The starting design is a 68-residue minibinder that lays its first strand along a strand of its target, an acyl-CoA thioesterase, and rests two helices on the neighbouring surface.

Target sequence: MNTFTKNIVVTQNNLDQLNHVNNVQYVQWVQDIAEQHWYKETTEAIRSTYFWVMINHYIEYKKEAKLGETIIVTTYVKETKGVKSTRIVEFSNLEDTLLAKSTTQWCFIDAKSKRPIRIPKDIAQIFS

Starting binder sequence: EKSNILAVFGYMFYYKDGKIVVNKEIESEEEREEIIEIAEGLIEYFKENYDDEKLIEFFEDVKEFLLS

Structure prediction before any mutation:
Amino acid sequence: MNTFTKNIVVTQNNLDQLNHVNNVQYVQWVQDIAEQHWYKETTEAIRSTYFWVMINHYIEYKKEAKLGETIIVTTYVKETKGVKSTRIVEFSNLEDTLLAKSTTQWCFIDAKSKRPIRIPKDIAQIFS
Amino acid sequence: EKSNILAVFGYMFYYKDGKIVVNKEIESEEEREEIIEIAEGLIEYFKENYDDEKLIEFFEDVKEFLLS
Repeated sequence: MNTFTKNIVVTQNNLDQLNHVNNVQYVQWVQDIAEQHWYKETTEAIRSTYFWVMINHYIEYKKEAKLGETIIVTTYVKETKGVKSTRIVEFSNLEDTLLAKSTTQWCFIDAKSKRPIRIPKDIAQIFS
Repeated sequence: EKSNILAVFGYMFYYKDGKIVVNKEIESEEEREEIIEIAEGLIEYFKENYDDEKLIEFFEDVKEFLLS
């Protein structure tokens, strides 16, 4: 299974009024890591031909994160079927405690027509 | 340069108290038209393939919001 991982250190700009990482910030990180994983595994030719649109997002918040904490962000594609892909993003601390878990559905779009298109098998296999 | 990964539905637009809420401002008429075009494609495809009626309703509500 193709996984992508990066570390983020919590800064003041990431916090809400209770000095915990803002829930909206987690969603921004979900989009960022999905894009980074896509860019890492694909060519410019692929990226000019296709793009993804998030069509559904579910996130579970398990434990708050605070200023200066290191968050380990890990992502992978759980399932690819037809025009849709399901991506998991997990946020953990350095003690391997789950902080948040995101499940997103993405639709694969032909950049020229702006319409859903079946995910090619070679693209699906990259993330399997 | 424009990102080729768009978090439109479920992030930029979502339901709050049964109404569409915009989380991020649309910066241009071109962006608005592009989102509408994408929504139309999603609606057509999901209807044709008998897929998730709640998502279809959501895409239609976003489209209506953008056209209002």

The binder's Asn4, Leu6 and Phe9 form backbone hydrogen bonds with the target strand at Trp52 and Met54. From the binder's helices, Leu42, Phe46, Leu55 and Phe59 gather around the target's Ile55, while binder Glu44 and Asp51 form salt bridges with target Arg115 and Lys84, respectively. All structures here are predictions, and effects on binding are read from their computed interface scores rather than measured.

The first round swaps Phe9→Gly in the loop after the binder's first strand, and the modelled interface improves greatly. Phe9 packed on target Val53 and Ile55 and bonded to the backbone of Met54, whereas glycine makes no lasting contact. The pose shifts, however: the binder gives up contacts with target Glu35 and Arg47, its Ser3 pairs with the backbone of target His57, and its Ile5 reaches target Val27. A smaller, more flexible loop residue plausibly lets the strand settle into a better pairing. This becomes the working design.

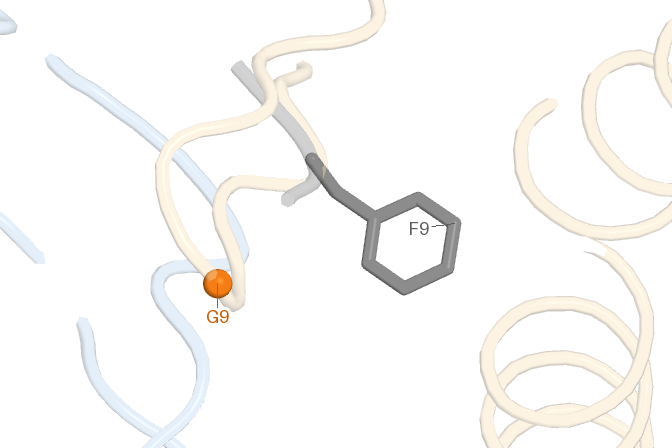
Phe9→Gly with the old binder laid onto the new pose, the old side chain gray and the new residue orange; target residues, blue in close-ups, are too distant to appear here. Here and below, any dashes link polar atoms that lie close in one sampled model; the text goes by what most predictions agree on, which may be fewer bonds.

Next come Met12→Phe/Glu37→Lys/Glu44→Met, which leave the score about level. On the binder's second strand, Phe12 keeps methionine's contacts with target Val27 and Gln28 and trades Val24 for Gln31. In the first helix, Lys37 lies against target Lys114 as glutamate did, while Met44 gives up the salt bridge to target Arg115. That bridge seems dispensable, unless another swap offsets its loss. None of the three is kept.

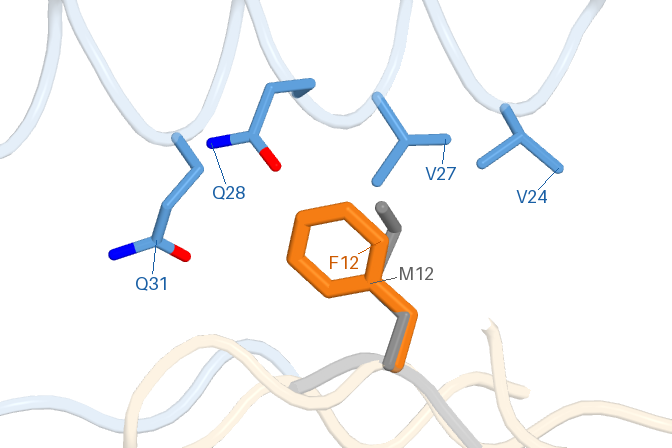
Met12→Phe with target Val24, Val27, Gln28 and Gln31.

Tyr14→Ile, also on the second strand, makes no appreciable difference to predicted binding. The tyrosine ring rested on target Val24, and the shorter isoleucine finds no consistent partner, which suggests that this contact contributes little. The working design retains tyrosine.

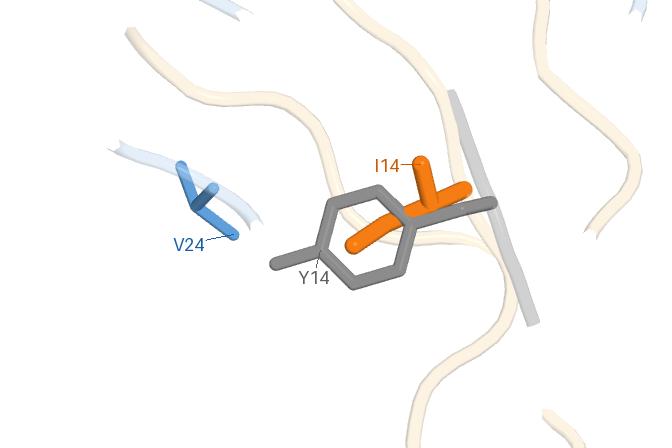
Tyr14→Ile with target Val24.

With Ile5→Leu/Ala7→Arg/Met12→Arg, the modelled interface deteriorates sharply. Binder Ile5 packed against target Val27, Met54 and Asn56 and paired with the backbone of Ile55; leucine keeps only Met54. Arg7 adds a hydrogen bond to target Gln31, but Arg12 loses methionine's packing on the target helix and merely grazes its Gln28. Looser strand pairing and two long, charged side chains on a partly hydrophobic surface could each be responsible. The swaps are discarded.

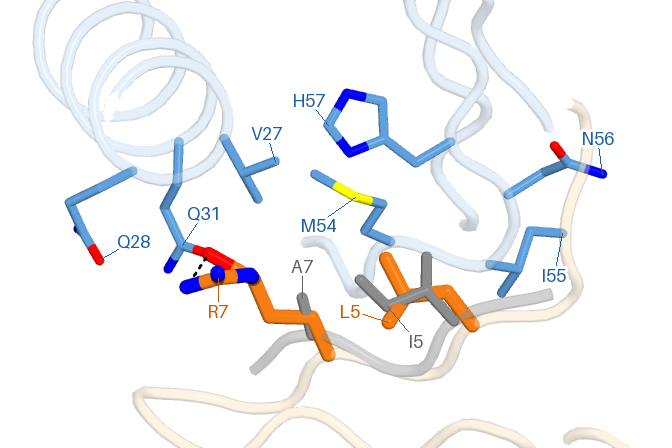
Ile5→Leu/Ala7→Arg with target Val27, Gln31 and the strand from Met54 to His57.

The fifth round tries Ile5→Trp/Phe46→Tyr/Phe59→Lys, and the result is predicted to bind far more weakly. Trp5 preserves the backbone bond to target Ile55 and still meets Val27 and Met54. In the binder's helices, though, both phenylalanines packed on target Ile55, and their replacements hardly reach it. A hydroxyl and a charged amine probably suit this hydrophobic spot poorly, although the bulky tryptophan may share the blame. The working design stays as it is.

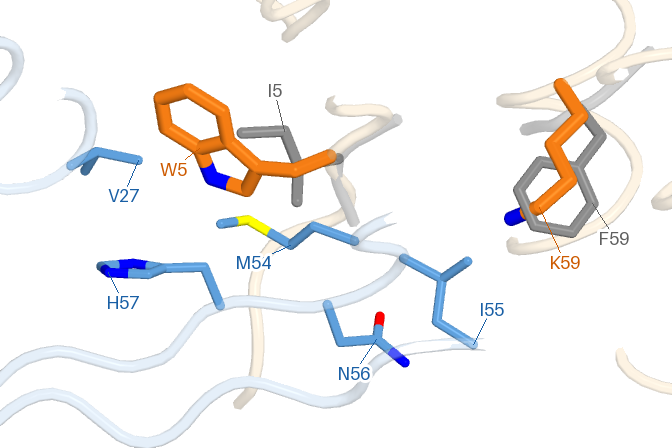
Ile5→Trp/Phe59→Lys with target Val27, Met54, Ile55, Asn56 and His57.

Glu1→Ser, at the binder's N-terminus, scores much like the working design. Glutamate only brushed target His57, Tyr58 and Ile59, and serine is similarly loose beside the first two. With so little contact, the side chain appears to matter little, and the swap is not adopted.

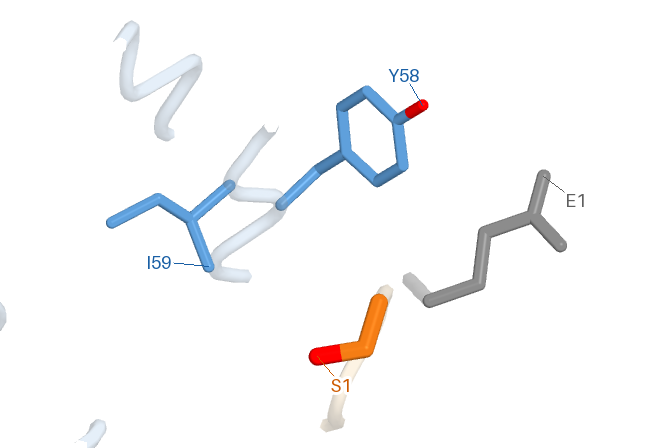
Glu1→Ser with target Tyr58 and Ile59.

Two places along the strand, Ser3→Gln leaves predicted binding essentially unchanged. The backbone bond to target His57 persists, and the longer side chain gains a hydrogen bond to target Asn23. Meanwhile binder Ile5 loses its packing on target Met54 and Asn56, so gain and loss may cancel. Serine stays.

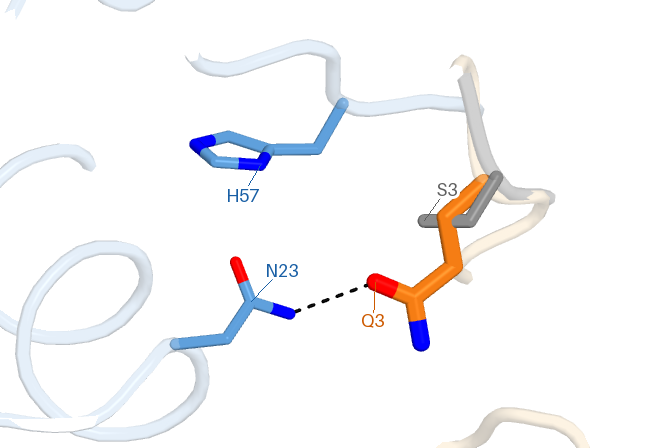
Ser3→Gln with target Asn23 and His57.

The modelled interface holds steady under Lys2→Tyr/Ala7→Leu/Glu44→Asp. Tyr2 hydrogen-bonds to target Asn56 but lacks lysine's contact with Tyr58. Leu7 touches the same target residues as alanine, Gln31 and Met54, and Asp44 maintains the salt bridge to target Arg115. The new side chains seem largely to repeat the work of the old, and they are not carried forward.

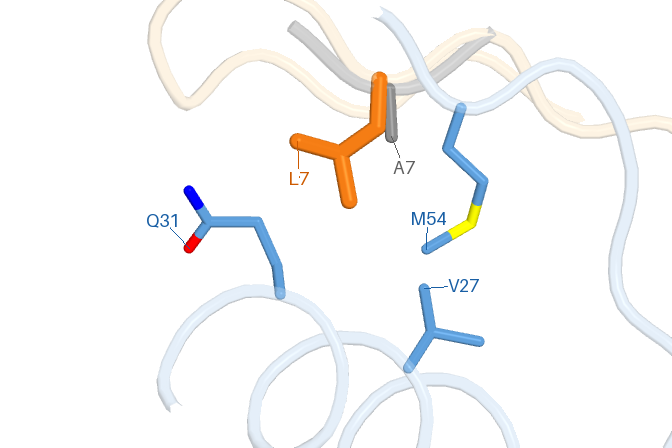
Ala7→Leu with target Val27, Gln31 and Met54.

Round nine tests Met12→Trp alone, and it is neither superior nor inferior by the score. Tryptophan covers target Val24, Val27 and Gln28 as methionine did and adds a hydrogen bond to Gln31. However, binder Ile5 loses target Val27 and binder Ala7 loses target Gln31, so the large ring may simply take over surface from its neighbours. Methionine remains.

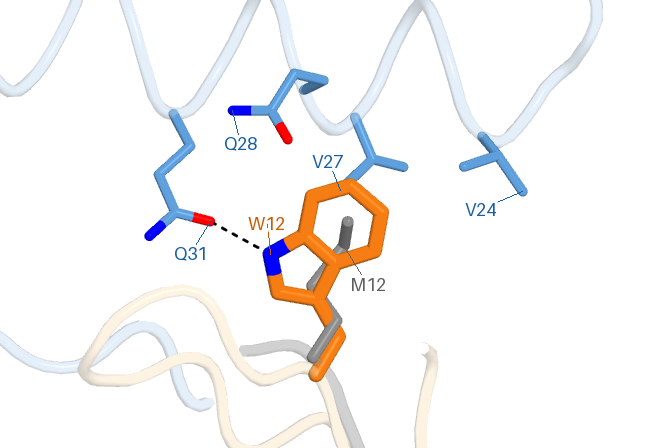
Met12→Trp with target Val24, Val27, Gln28 and Gln31.

Asp51→Tyr, in the loop between the binder's helices, has little predicted effect on binding. The salt bridge to target Lys84 disappears, and tyrosine forms nothing stable in its place. Charge pairs exposed to water often yield little net energy, which may be the case here. The swap is set aside.

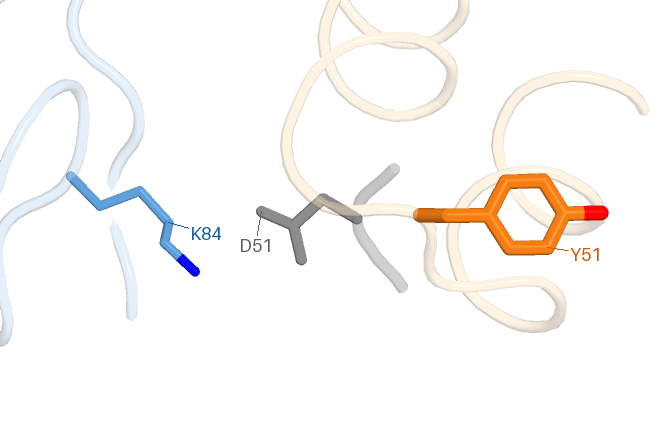
Asp51→Tyr with target Lys84.

In the first helix, Glu34→Leu gives a comparable modelled interface. Both side chains lie against target Lys114, whose long hydrocarbon stem can presumably accommodate either, although binder Ile38 loses its own contact with that lysine. The working design keeps glutamate.

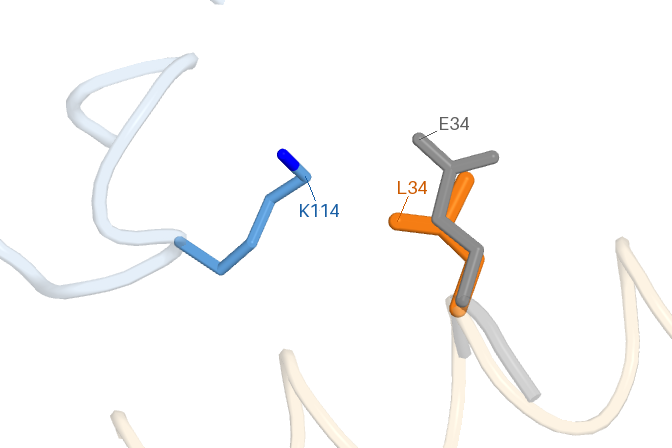
Glu34→Leu with target Lys114.

Asn4→Asp/Ile5→Ala/Leu42→His is predicted to impair binding severely. Binder position 4 is at the fringe of the interface either way. Ala5 holds the backbone bond to target Ile55 but loses all of isoleucine's side-chain packing. In the first helix, Leu42 rested on target Cys107, and histidine also reaches Val53, Ile109 and Pro116. More contacts need not help when they surround a polar ring with hydrophobic groups. That mismatch, the space left at position 5, or both could explain the drop, and the swaps are rejected.

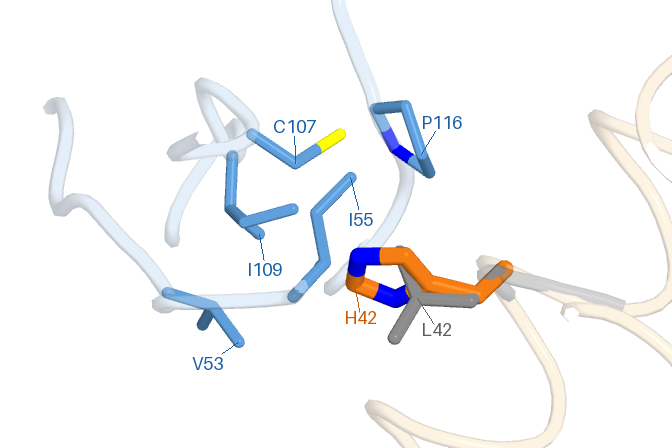
Leu42→His with target Val53, Ile55, Cys107, Ile109 and Pro116.

Glu48→Asp shortens an acidic side chain in the first helix, and the score hardly moves. Glutamate formed a salt bridge with target Arg115 that aspartate does not sustain, so this charge pair also looks expendable. The working design is unchanged.

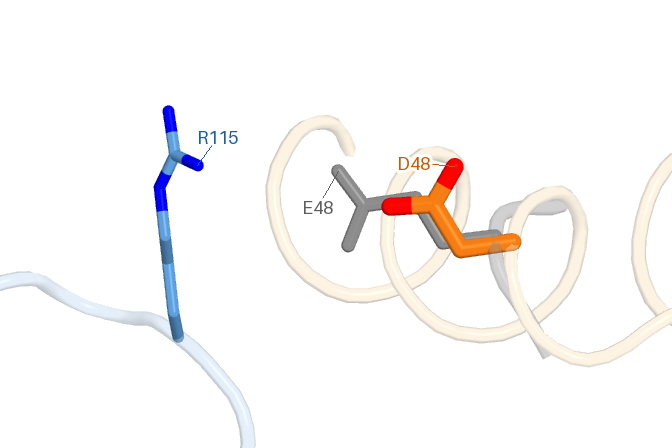
Glu48→Asp with target Arg115.

Round fourteen combines Lys2→Phe/Ser3→Met/Leu55→Gln, and the design is predicted to bind more tightly. Phe2 packs on target Asn56 and Tyr58 as lysine did, and Met3 keeps the backbone pairing with target His57. In the second helix, binder Gln55 retains leucine's packing on target Ile55 and adds a hydrogen bond to that residue's backbone. Binder Glu1 now pairs with the backbone of target Ile59, while a few contacts lapse, including the salt bridge from binder Glu48.

Glutamine's new bond may help, as may the good strand-forming tendencies of phenylalanine and methionine, but no swap is tested alone. The Glu1 pairing is unlikely to be the whole explanation, since it also appears in rounds eight and thirteen without benefit. All three swaps enter the working design.

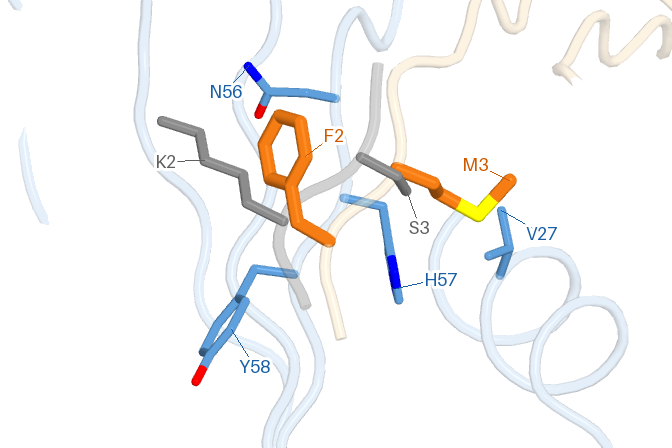
Lys2→Phe/Ser3→Met with target Val27, Asn56, His57 and Tyr58.

On this background, Gly41→Ala in the first helix leaves the modelled interface about as good as before. Glycine only skimmed target Lys114, Arg115 and Pro116, whereas alanine's methyl group packs on Arg115. Losses elsewhere, including binder Val8 against target Phe51, may offset that contact. The swap is not taken up.

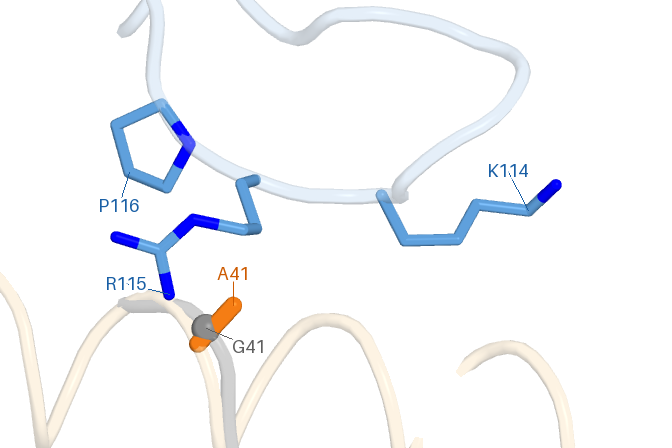
Gly41→Ala with target Lys114, Arg115 and Pro116.

Glu1→Ser/Ile5→Val/Gln55→Glu is on a par with the working design by the score. Ser1 preserves the backbone pairing with target Ile59. Val5 still packs on target Met54 and Asn56, but loses Val27 and both the packing and the backbone bond with Ile55. Binder Glu55 lacks glutamine's hydrogen bond and makes only glancing contact, while binder Met12 regains target Val24. The contacts do not readily explain why the losses cost so little, though valine's β-branched shape, shared with isoleucine, may help support the strand. The swaps are left behind.

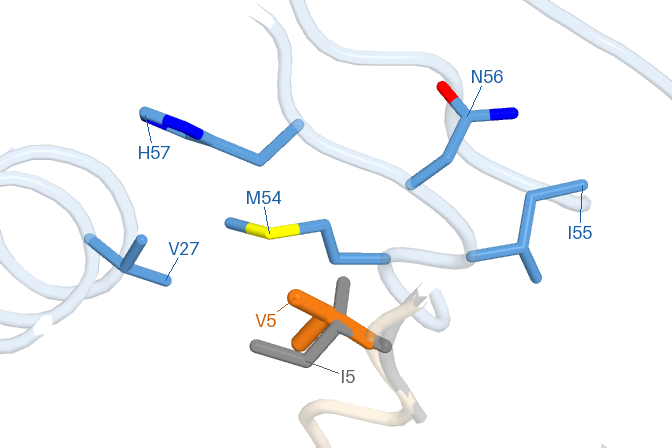
Ile5→Val with target Val27, Met54, Ile55, Asn56 and His57.

Tyr45→Trp, in the first helix, is predicted to bind about equally well. Tryptophan keeps tyrosine's contacts with target Val83 and Pro116 and extends to Lys84. Tyrosine apparently covers the useful part of this patch already, and it stays.

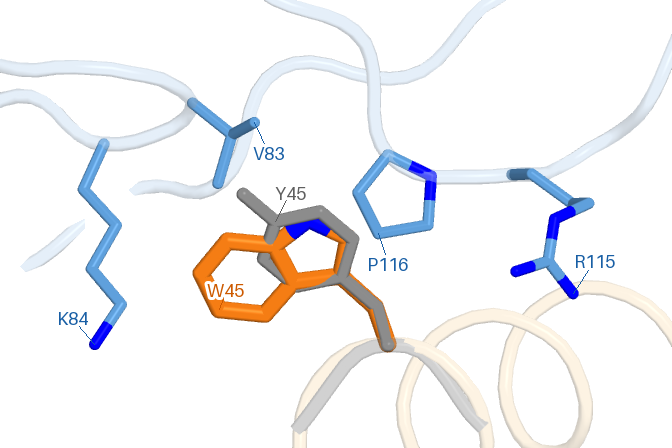
Tyr45→Trp with target Val83, Lys84, Arg115 and Pro116.

The best design overall is the one from round fourteen, carrying Lys2→Phe/Ser3→Met/Phe9→Gly/Leu55→Gln. It is far superior to the start by the score, and its interface is predicted with confidence.

Final binder sequence: EFMNILAVGGYMFYYKDGKIVVNKEIESEEEREEIIEIAEGLIEYFKENYDDEKQIEFFEDVKEFLLS

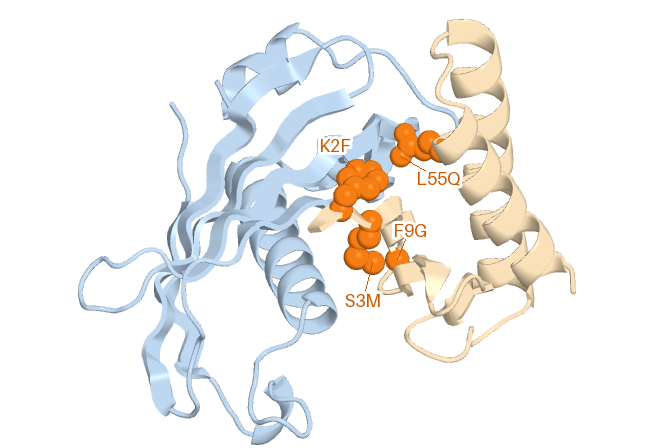
The whole final complex, with the target pale blue, the binder pale orange and the side chains that differ from the start as orange spheres.

Against this target, the predictions favor a binder whose first strand pairs along the target's backbone, with binder positions 1, 3, 5 and 7 meeting target Ile59, His57, Ile55 and Met54. Glycine in place of phenylalanine at binder position 9 brings the shift toward this pairing and is the only swap to give a gain on its own. Phe2, Met3 and Gln55 are favored as a set. Position 5 appears to want a β-branched hydrophobic residue, isoleucine or valine: leucine, tryptophan and alanine each occur in much poorer designs, though always alongside other swaps.

Beside the strand, the predictions favor keeping hydrophobic cover, with binder Leu6 and Val8 on target Val53, binder Leu42 on target Cys107, and binder Phe46 and Phe59 on target Ile55. Binder position 12 accepts methionine or an aromatic ring, and position 45 tyrosine or tryptophan. On the evidence of combined swaps, polar or charged residues at binder positions 42, 46 and 59, and arginines at 7 and 12, are best avoided. Individual salt bridges to target Lys84 and Arg115 can be lost at little predicted cost, and an extra contact offers little by itself, so strand pairing and the hydrophobic packing around it come first.